Editing a nanobody against a DUF4286 family protein

Target, a DUF4286 family protein from Chloroflexota: MAKYYYFAFSDCNDLDREEEYNDWYANTHIPDMLETPGMIRATRWESADSEDKTVRKYLALYEFETDDLEDFNQKVAVVGKSTMDRGRFSDLPIFDPGNVPRIYKQIMPAKEADTDKQKEWLERM

Starting nanobody (VHH): QVQLQESGGGLVQAGGSLRLSCVASGRISDNDYTVWFRQAPGKERKFVAAINVKGTGHAESVKGRFTISRDNAKNTVHLQMNSLKPEDTAVYYCHSVNFWGESSYWGKGTQVTVSS

Computed backbone of the complex, before any changes:
């Protein structure tokens, strides 16, 4: 089993409907995608770079595990059949037109911060 | 990059038929969706139908009257619209959505007008 992140950067294409876009994403789209076997969790983030128009305003971050990425993608597509049958698509998101890679494999375990070192810095500042 | 071009719109009497086409200029992955949305004047865009290699889906308001299909070229998607009603009057947009449900490309739209 390898751990992966999927990065989905997007904007809302209608500022008057941005609350609807965020509601759809959080309460319809992400829960549907999380039904996919191998999905662990997902979160949504807003850019902290308030006026940089070269970046998308929103990020959906999915965490999943699989020993076969192609098989996992097929499972995602099967879950997508259910969303299609129910017509659960939104017209509001604009995703990066990118051929930007969206799936990243974990290559190191999490490293924890050294809080003792942080205290030493604060005492010196 | 994928560019989408709709065609086949026009003026038709109620009860008539139209066939819309959406041609993609790039390769669409087998698992990606092609989706039709429509927008009536002064209203929000609404889902009409979607297709990928796994199957099709239709909005309840068009079931039995509209049929989405994909031809052998895989670069063209059709929307067959039968038993048209004045409330079907709208600009119809072709839209590309990847299999993660992420939309990327929109066509410019084609006008459908149904007179009573």
């Amino acid at each position: 089993m390898a751990k992966y992140y999927y990065f989905a950067f997007s904007d809302c294409n209608d500022l008057d409907r941005e609350e609807e876009y965020n509601d759809w994403y959080a309460n319809t789209h992400i829960p549907d995608m999380l039904e996919t076997p191998g999905m662990i969790r997902a979160t949504r983030w807003e850019s902290a770079d308030s006026e940089d128009k070269t970046v998308r305003k929103y990020l959906a971050l999915y965490e999943f595990e699989t020993d076969d990425l192609e098989d996992f993608n097929q499972k995602v597509a099967v879950v997508g059949k259910s969303t299609m049958d129910r017509g659960r698509f939104s017209d509001l998101p604009i995703f990066d037109p990118g051929n930007v890679p969206r799936i990243y494999k974990q290559i190191m375990p999490a490293k924890e911060a050294d809080t003792d070192k942080q205290k030493e810095w604060l005492e010196r500042m | 990059q994928v560019q989408l071009q709709e065609s086949g719109g026009g003026l038709v009497q109620a009860g008539g038929s139209l066939r819309l086409s959406c041609v993609a200029s790039g390769r669409i992955s087998d698992n990606d969706y092609t989706v039709w949305f429509r927008q009536a004047p002064g209203k929000e865009r609404k889902f009409v139908a979607a297709i990928n290699v796994k199957g099709t889906g239709h909005a309840e308001s068009v079931k039995g009257r509209f049929t989405i299909s994909r031809d052998n070229a895989k670069n063209t998607v059709h929307l067959q619209m039968n038993s048209l009603k004045p409330e079907d009057t709208a600009v119809y947009y072709c839209h590309s959505v990847n299999f993660w449900g992420e939309s990327s490309y929109w066509g410019k739209g084609t006008q459908v007008t149904v007179s009573s």

Residues are numbered sequentially along each chain, not by an antibody scheme. All structures and binding effects here are computed predictions, with no experimental measurement behind them.

In the starting complex, the binder's CDR3 places Trp100 among the target's Tyr6, Met33, Met39, Tyr62, Phe64, Phe72 and Val76. Binder residues from all three CDRs and the framework surround the target's loop residue Phe89, while CDR1 also meets a helical stretch that includes target Ala77 and Met84. Each round edits the baseline, the best design so far, which is initially the starting nanobody.

1. With F99V and E102V in CDR3, predicted binding is weaker than the baseline's. Binder Phe99 lies against target Asn73 and Val76, but valine reaches only Val76. Binder Glu102 hydrogen-bonds to target Tyr6 and forms a salt bridge with Arg102, whereas valine keeps just a contact with target Phe95. The short, branched replacements may leave too little in return, despite a new salt bridge between binder Arg45 and target Asp91. Neither is kept.

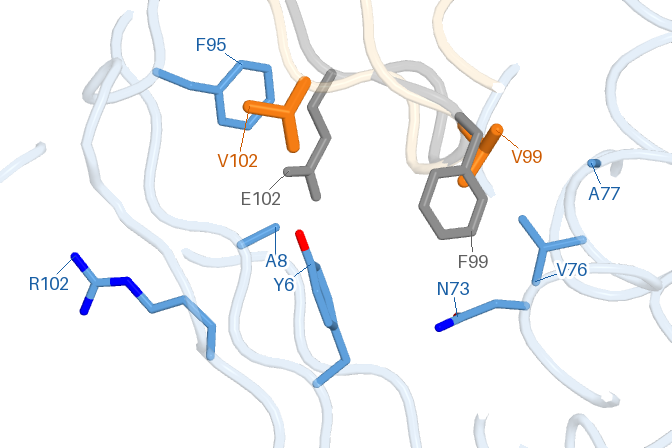
E102V and F99V near target Tyr6, Val76 and Arg102, with old side chains gray, new ones orange and target residues blue. Only one of the repeated predictions is pictured each time, with dashes for its possible hydrogen bonds; the text goes by what most predictions agree on, which may be fewer bonds.

2. The variant carrying Y33L, E102R, S103T and S104T is predicted to bind far more weakly than the baseline. No reliable complex emerges. In CDR1, leucine lacks the hydroxyl and ring of Tyr33, which meets target Gly80, Lys81, Met84 and Phe89. In CDR3, the new arginine would bring positive charge toward target Arg102, and the threonines add branching near target Phe95. Any of these could contribute, and all are discarded.

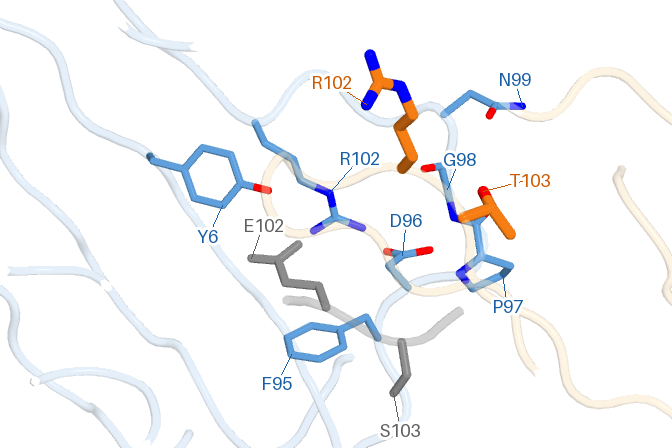
E102R and S103T laid onto the earlier pose, near target Tyr6, Phe95 and Arg102.

3. Given E102S and S104G, the nanobody is expected to bind much worse. The edits remove the binder glutamate paired with target Arg102 and a serine that only grazes target Phe95 and Asp96. With no dependable pose, the cause is unresolved, and the result speaks only for this pair in this background. The baseline stands.

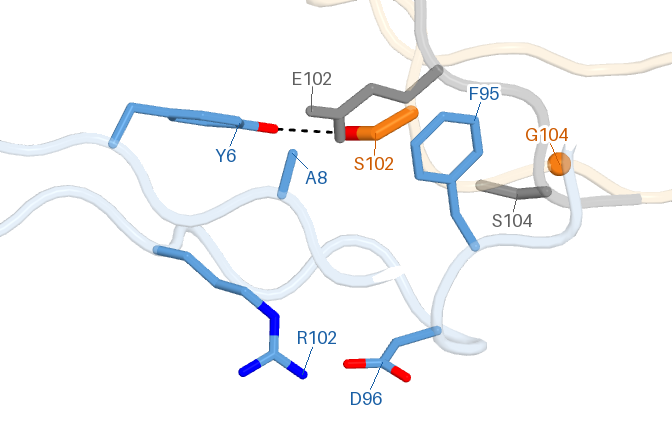
E102S and S104G beside target Tyr6, Phe95 and Arg102.

4. Following S103D and S104G, the binder is predicted to hold the target more strongly. Binder Ser103 makes a backbone hydrogen bond with target Phe95; aspartate instead rests against Pro93 and Phe95. Binder Gly104 has no lasting contact, but binder Glu102 gains a hydrogen bond to target Tyr25. This suggests a resettling of CDR3, perhaps eased by glycine's flexibility. Both edits enter the baseline.

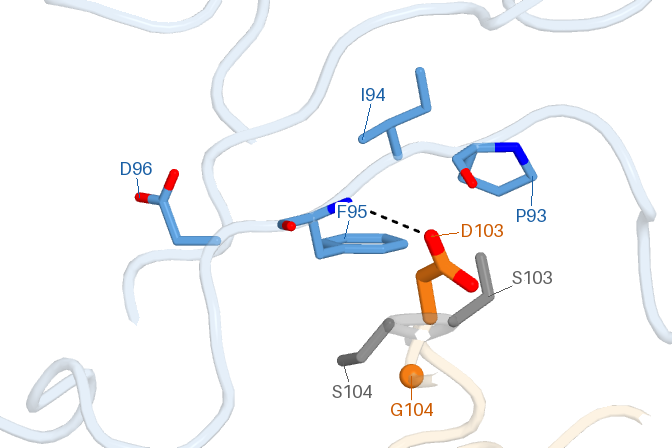
S103D and S104G beside target Pro93, Phe95 and Asp96.

5. For A50F and T56F in CDR2, the prediction is a large loss of binding. Binder Ala50 sits directly against target Met84 and Phe89, and binder Thr56 skims target Lys81, Met84 and Asp85. The variant cannot be placed with confidence, plausibly because one or both rings crowd the surface around target Met84. Neither is retained.

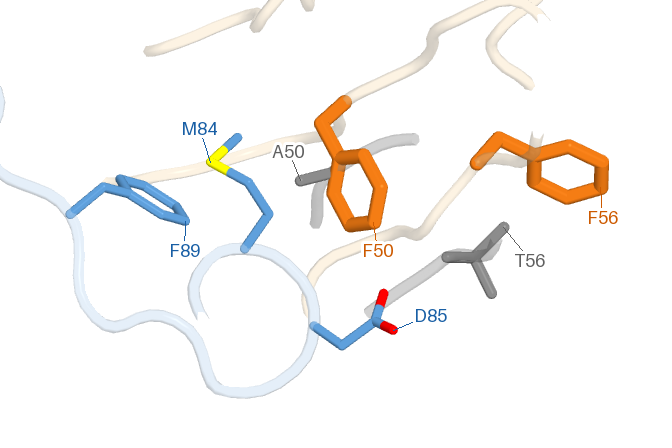
A50F and T56F near target Met84, Asp85 and Phe89.

6. With K54V, H58G, G101M and E102S in place, modelled binding is far stronger than the baseline's. In CDR3, Gly101 hardly reaches the target, whereas methionine lies against target Trp24, His29 and Phe89, an aromatic surface suited to a flexible, nonpolar side chain. Binder Glu102, by now hydrogen-bonded to target Tyr25, His29 and Tyr62, becomes a serine bonded to Tyr6 and touching Ala8. In CDR2, Val54 trades lysine's hydrogen bond to target Gln74 for nonpolar contact with Ala77 and Val78, while position 58 remains peripheral. Binder Asn52 also gains a hydrogen bond to the backbone of target Ala77. Better nonpolar packing is a likely explanation, though no single edit can be credited. All four are carried forward, including E102S, which was part of a poor pairing in round 3.

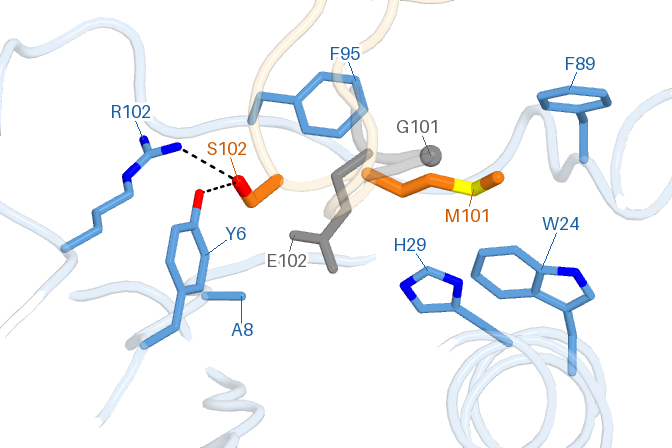
E102S and G101M among target Tyr6, Trp24, His29 and Phe89.

7. The D103L variant and the baseline are predicted to bind about equally. In this baseline, binder Asp103 only brushes target Phe95, Asp96 and Arg102, and leucine does much the same, also skimming Gly98. The position seems too loosely engaged here for a nonpolar side chain to add anything. Aspartate stays.

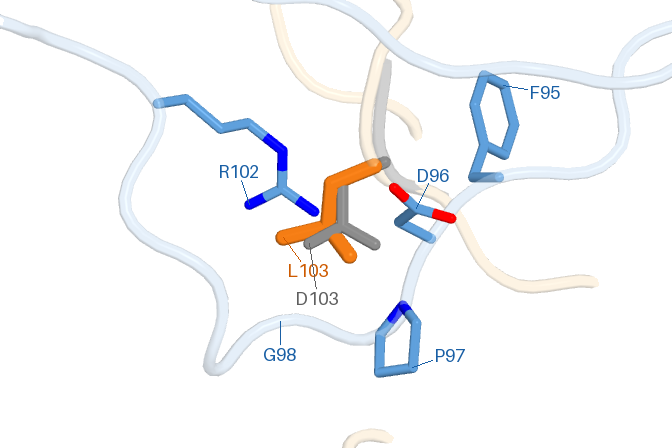
D103L near target Phe95, Asp96, Gly98 and Arg102.

8. If the binder receives G57P, it will likely bind far worse. Gly57, in CDR2, has only glancing contact with target Met84 and Asp85, yet the variant yields no trustworthy complex. The loop may need the small size or backbone freedom of glycine, both of which proline removes. Glycine is retained.

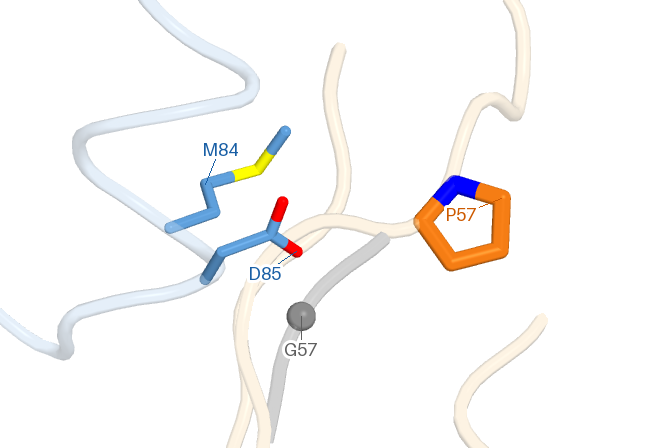
G57P laid onto the earlier pose, beside target Met84 and Asp85.

9. After G55Y, predicted binding is much weaker. This CDR2 glycine passes lightly over target Lys81 and Met84, and the tyrosine variant has no reliable placement. A large ring may not fit beside the helix, or may distort the binder's turn. The edit is dropped.

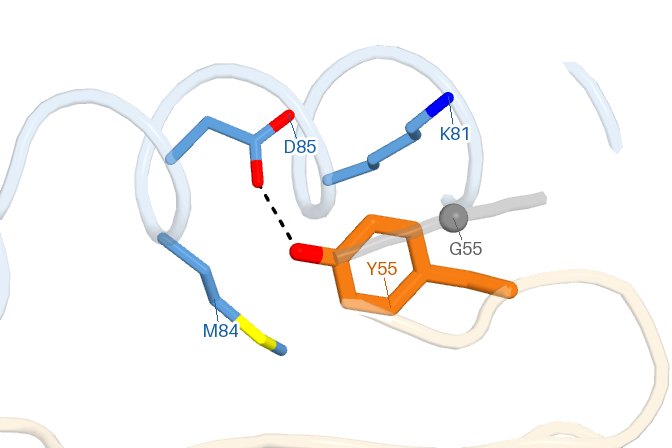
G55Y near target Lys81, Met84 and Asp85.

10. For Y33W with G57R, computed binding deteriorates sharply. Binder Tyr33 fits against target Gly80, Thr83, Met84 and Phe89, where tryptophan may be too wide. Arginine meanwhile replaces the glycine whose substitution was costly in round 8. No credible pose is available to separate these effects, and neither edit is kept.

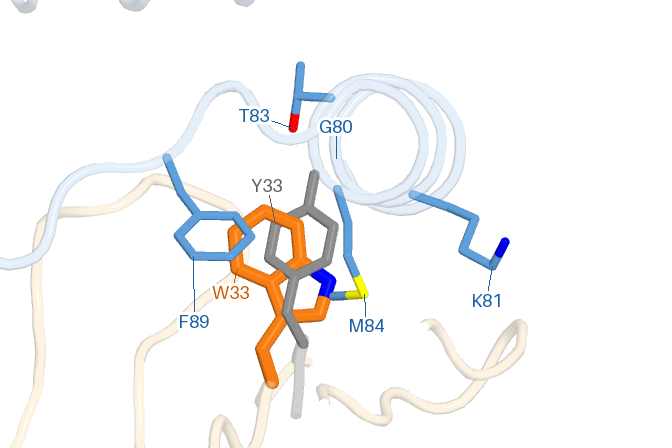
Y33W among target Gly80, Thr83, Met84 and Phe89.

11. With Y33P, G57Q, D103E and G104R in place, expected binding is far below the baseline's. Proline removes the binder's aromatic contact with target Met84 and Phe89, and glutamine again displaces CDR2's Gly57. The CDR3 edits put longer, charged side chains at lightly engaged positions near target Phe95. The complex is too uncertain to apportion the loss, and the baseline is unchanged.

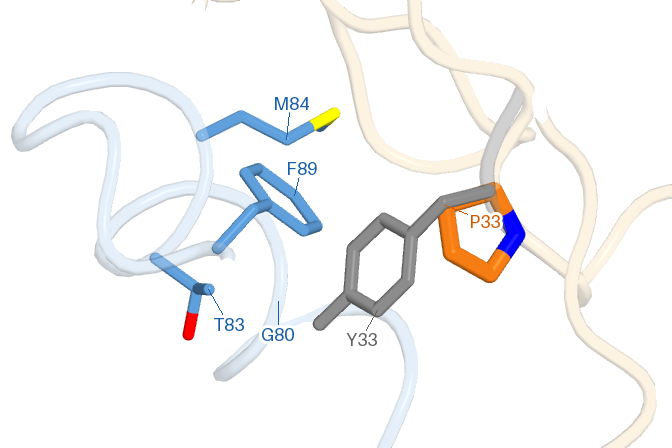
Y33P laid onto the earlier pose, near target Gly80, Met84 and Phe89.

12. The variant with N52R and V54I is predicted to bind much more weakly. Binder Asn52 hydrogen-bonds to the backbone of target Ala77 and touches Met84, while binder Val54 rests on target Ala77 and Val78. Both replacements are larger, and arginine in particular may be too long to reproduce that close hydrogen bond, although no dependable pose confirms this. Both are set aside.

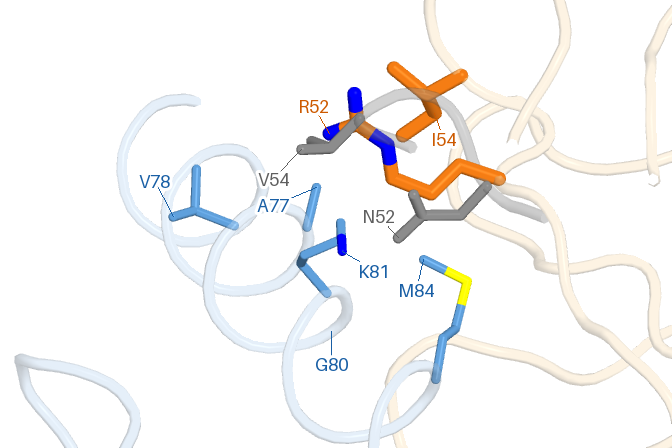
N52R and V54I laid onto the earlier pose, beside target Ala77, Val78 and Met84.

13. Given F99M, the nanobody is expected to bind better. In this baseline, binder Phe99 contacts target Met33 and Val76; methionine instead runs along Asn73, Val76 and Ala77. Binder Asn31 regains a contact with target Ala77 lost in round 6, although binder Tyr33 leaves target Thr83. A long, flexible side chain probably follows this helix better than a rigid ring does. This isolated edit joins the baseline.

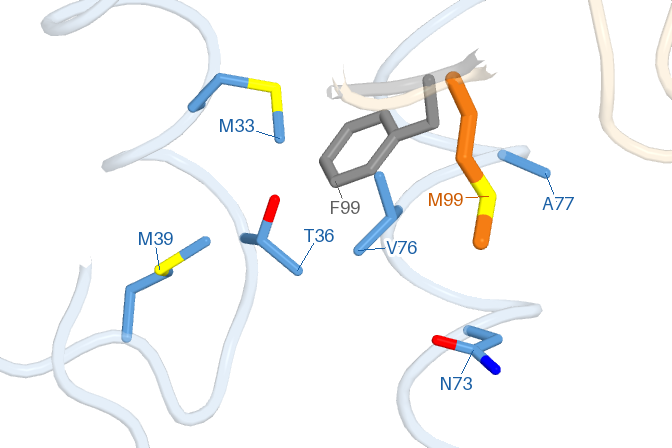
F99M near target Met33, Asn73, Val76 and Ala77.

14. Following G57W, modelled binding is far weaker. Tryptophan replaces the CDR2 glycine that skims target Met84 and Asp85, and no convincing complex results. Since proline alone had the same effect, a need for minimal bulk or a glycine-specific backbone shape is a reasonable inference. Gly57 stays.

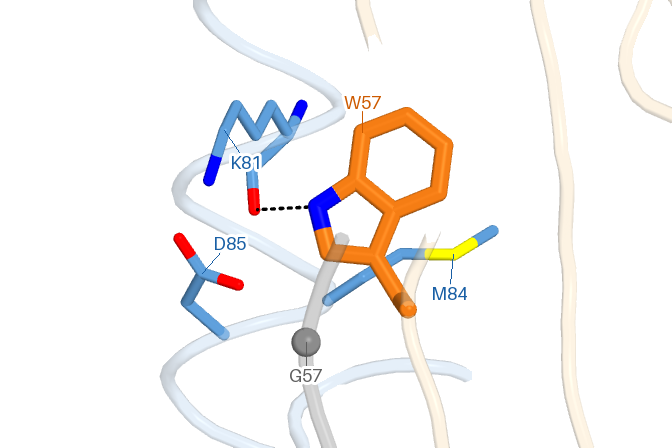
G57W beside target Lys81, Met84 and Asp85.

15. For D103S and G104S, the prediction is weaker binding. Binder Asp103 now forms a salt bridge with target Arg102, which serine exchanges for a hydrogen bond to the backbone of target Asn99. Binder Ser104 gains contact with target Phe95, but binder Val97 loses it. The missing charge pair may matter, though leucine was tolerated in round 7, when the baseline lacked that bridge; losing glycine may matter as well. Neither reversion is kept.

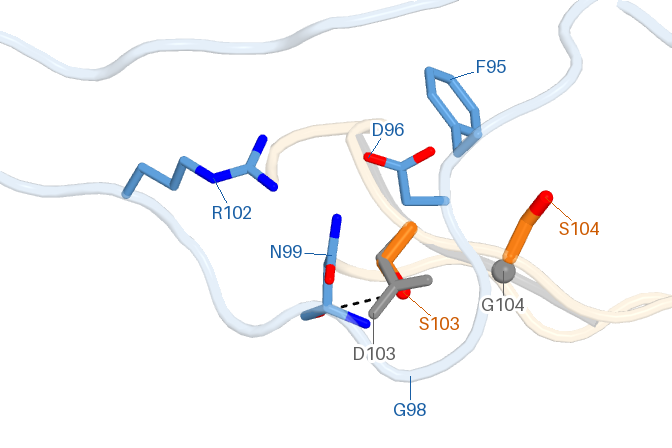
D103S and G104S near target Phe95, Asn99 and Arg102.

16. With V54Y and W100I in place, predicted binding is far weaker than the baseline's. Isoleucine is unlikely to fill the pocket that binder Trp100 occupies among target Tyr6, Met33, Met39, Tyr62, Phe64 and Phe72. Tyrosine at binder position 54 could also crowd target Ala77 and Val78. The variant has no reliable pose, so either explanation remains possible, and both edits are rejected.

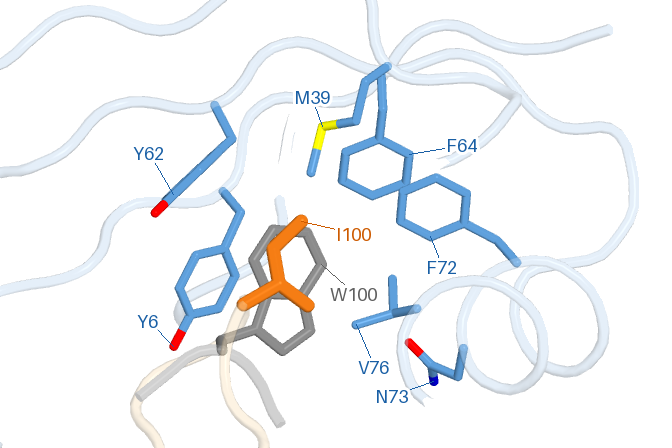
W100I among target Tyr6, Met39, Tyr62, Phe64 and Phe72.

17. The Y33V and N98G variant is predicted to bind much more weakly than the baseline. Where binder Tyr33 covers target Gly80, Met84 and Phe89, valine only grazes Met84. In CDR3, Gly98 loses asparagine's slight contact with target Tyr6. Binder Trp100 gains contact with target Val76 but loses its backbone hydrogen bond to His29, and binder Met101 leaves target Trp24. The missing ring and a looser CDR3 may both contribute. Neither edit is adopted.

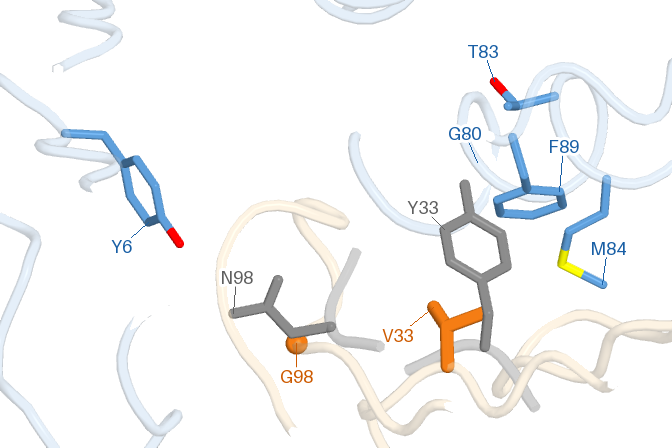
Y33V and N98G with target Tyr6, Gly80, Met84 and Phe89.

The best design overall is that of round 13, carrying K54V, H58G, F99M, G101M, E102S, S103D and S104G. It is predicted to bind far better than the starting nanobody, with a confidently modelled interface.

Final nanobody: QVQLQESGGGLVQAGGSLRLSCVASGRISDNDYTVWFRQAPGKERKFVAAINVVGTGGAESVKGRFTISRDNAKNTVHLQMNSLKPEDTAVYYCHSVNMWMSDGYWGKGTQVTVSS

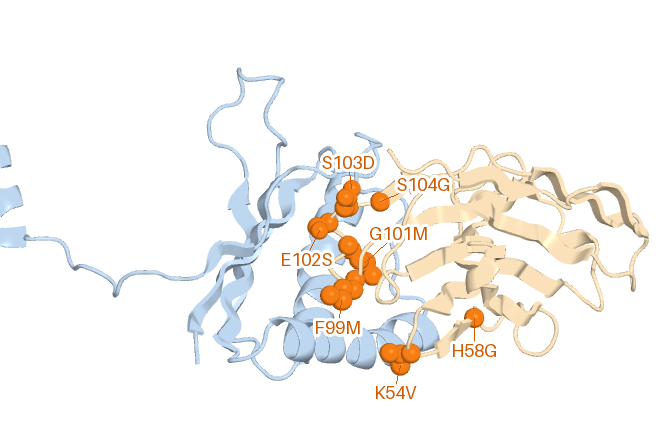
The final complex, with the target pale blue, the binder pale orange and side chains that differ from the start as orange spheres.

Against this target, the predictions favor a largely nonpolar CDR3 tip: Trp100 in the aromatic and methionine-lined pocket, a flexible Met99 along the helix at target Val76, and Met101 against target Trp24 and His29. Of these, only Met99 is supported by an isolated edit. The polar edge is served by binder Ser102, hydrogen-bonded to target Tyr6, and Asp103, paired with target Arg102 and followed by a glycine.

Target Met84 and Phe89 appear to want binder Tyr33 and a small Ala50, with Val35 and the framework's Phe37 and Phe47 also enclosing Phe89. Every variant replacing Tyr33 fares far worse in prediction, though each carries other edits too. Along the target helix, the models favor a compact CDR2, with Asn52 bonded to the backbone, Val54 as a small nonpolar contact, and glycines at 55 and 57. Bulk or rigidity at those glycines is the clearest thing to avoid, even though they hardly touch the target.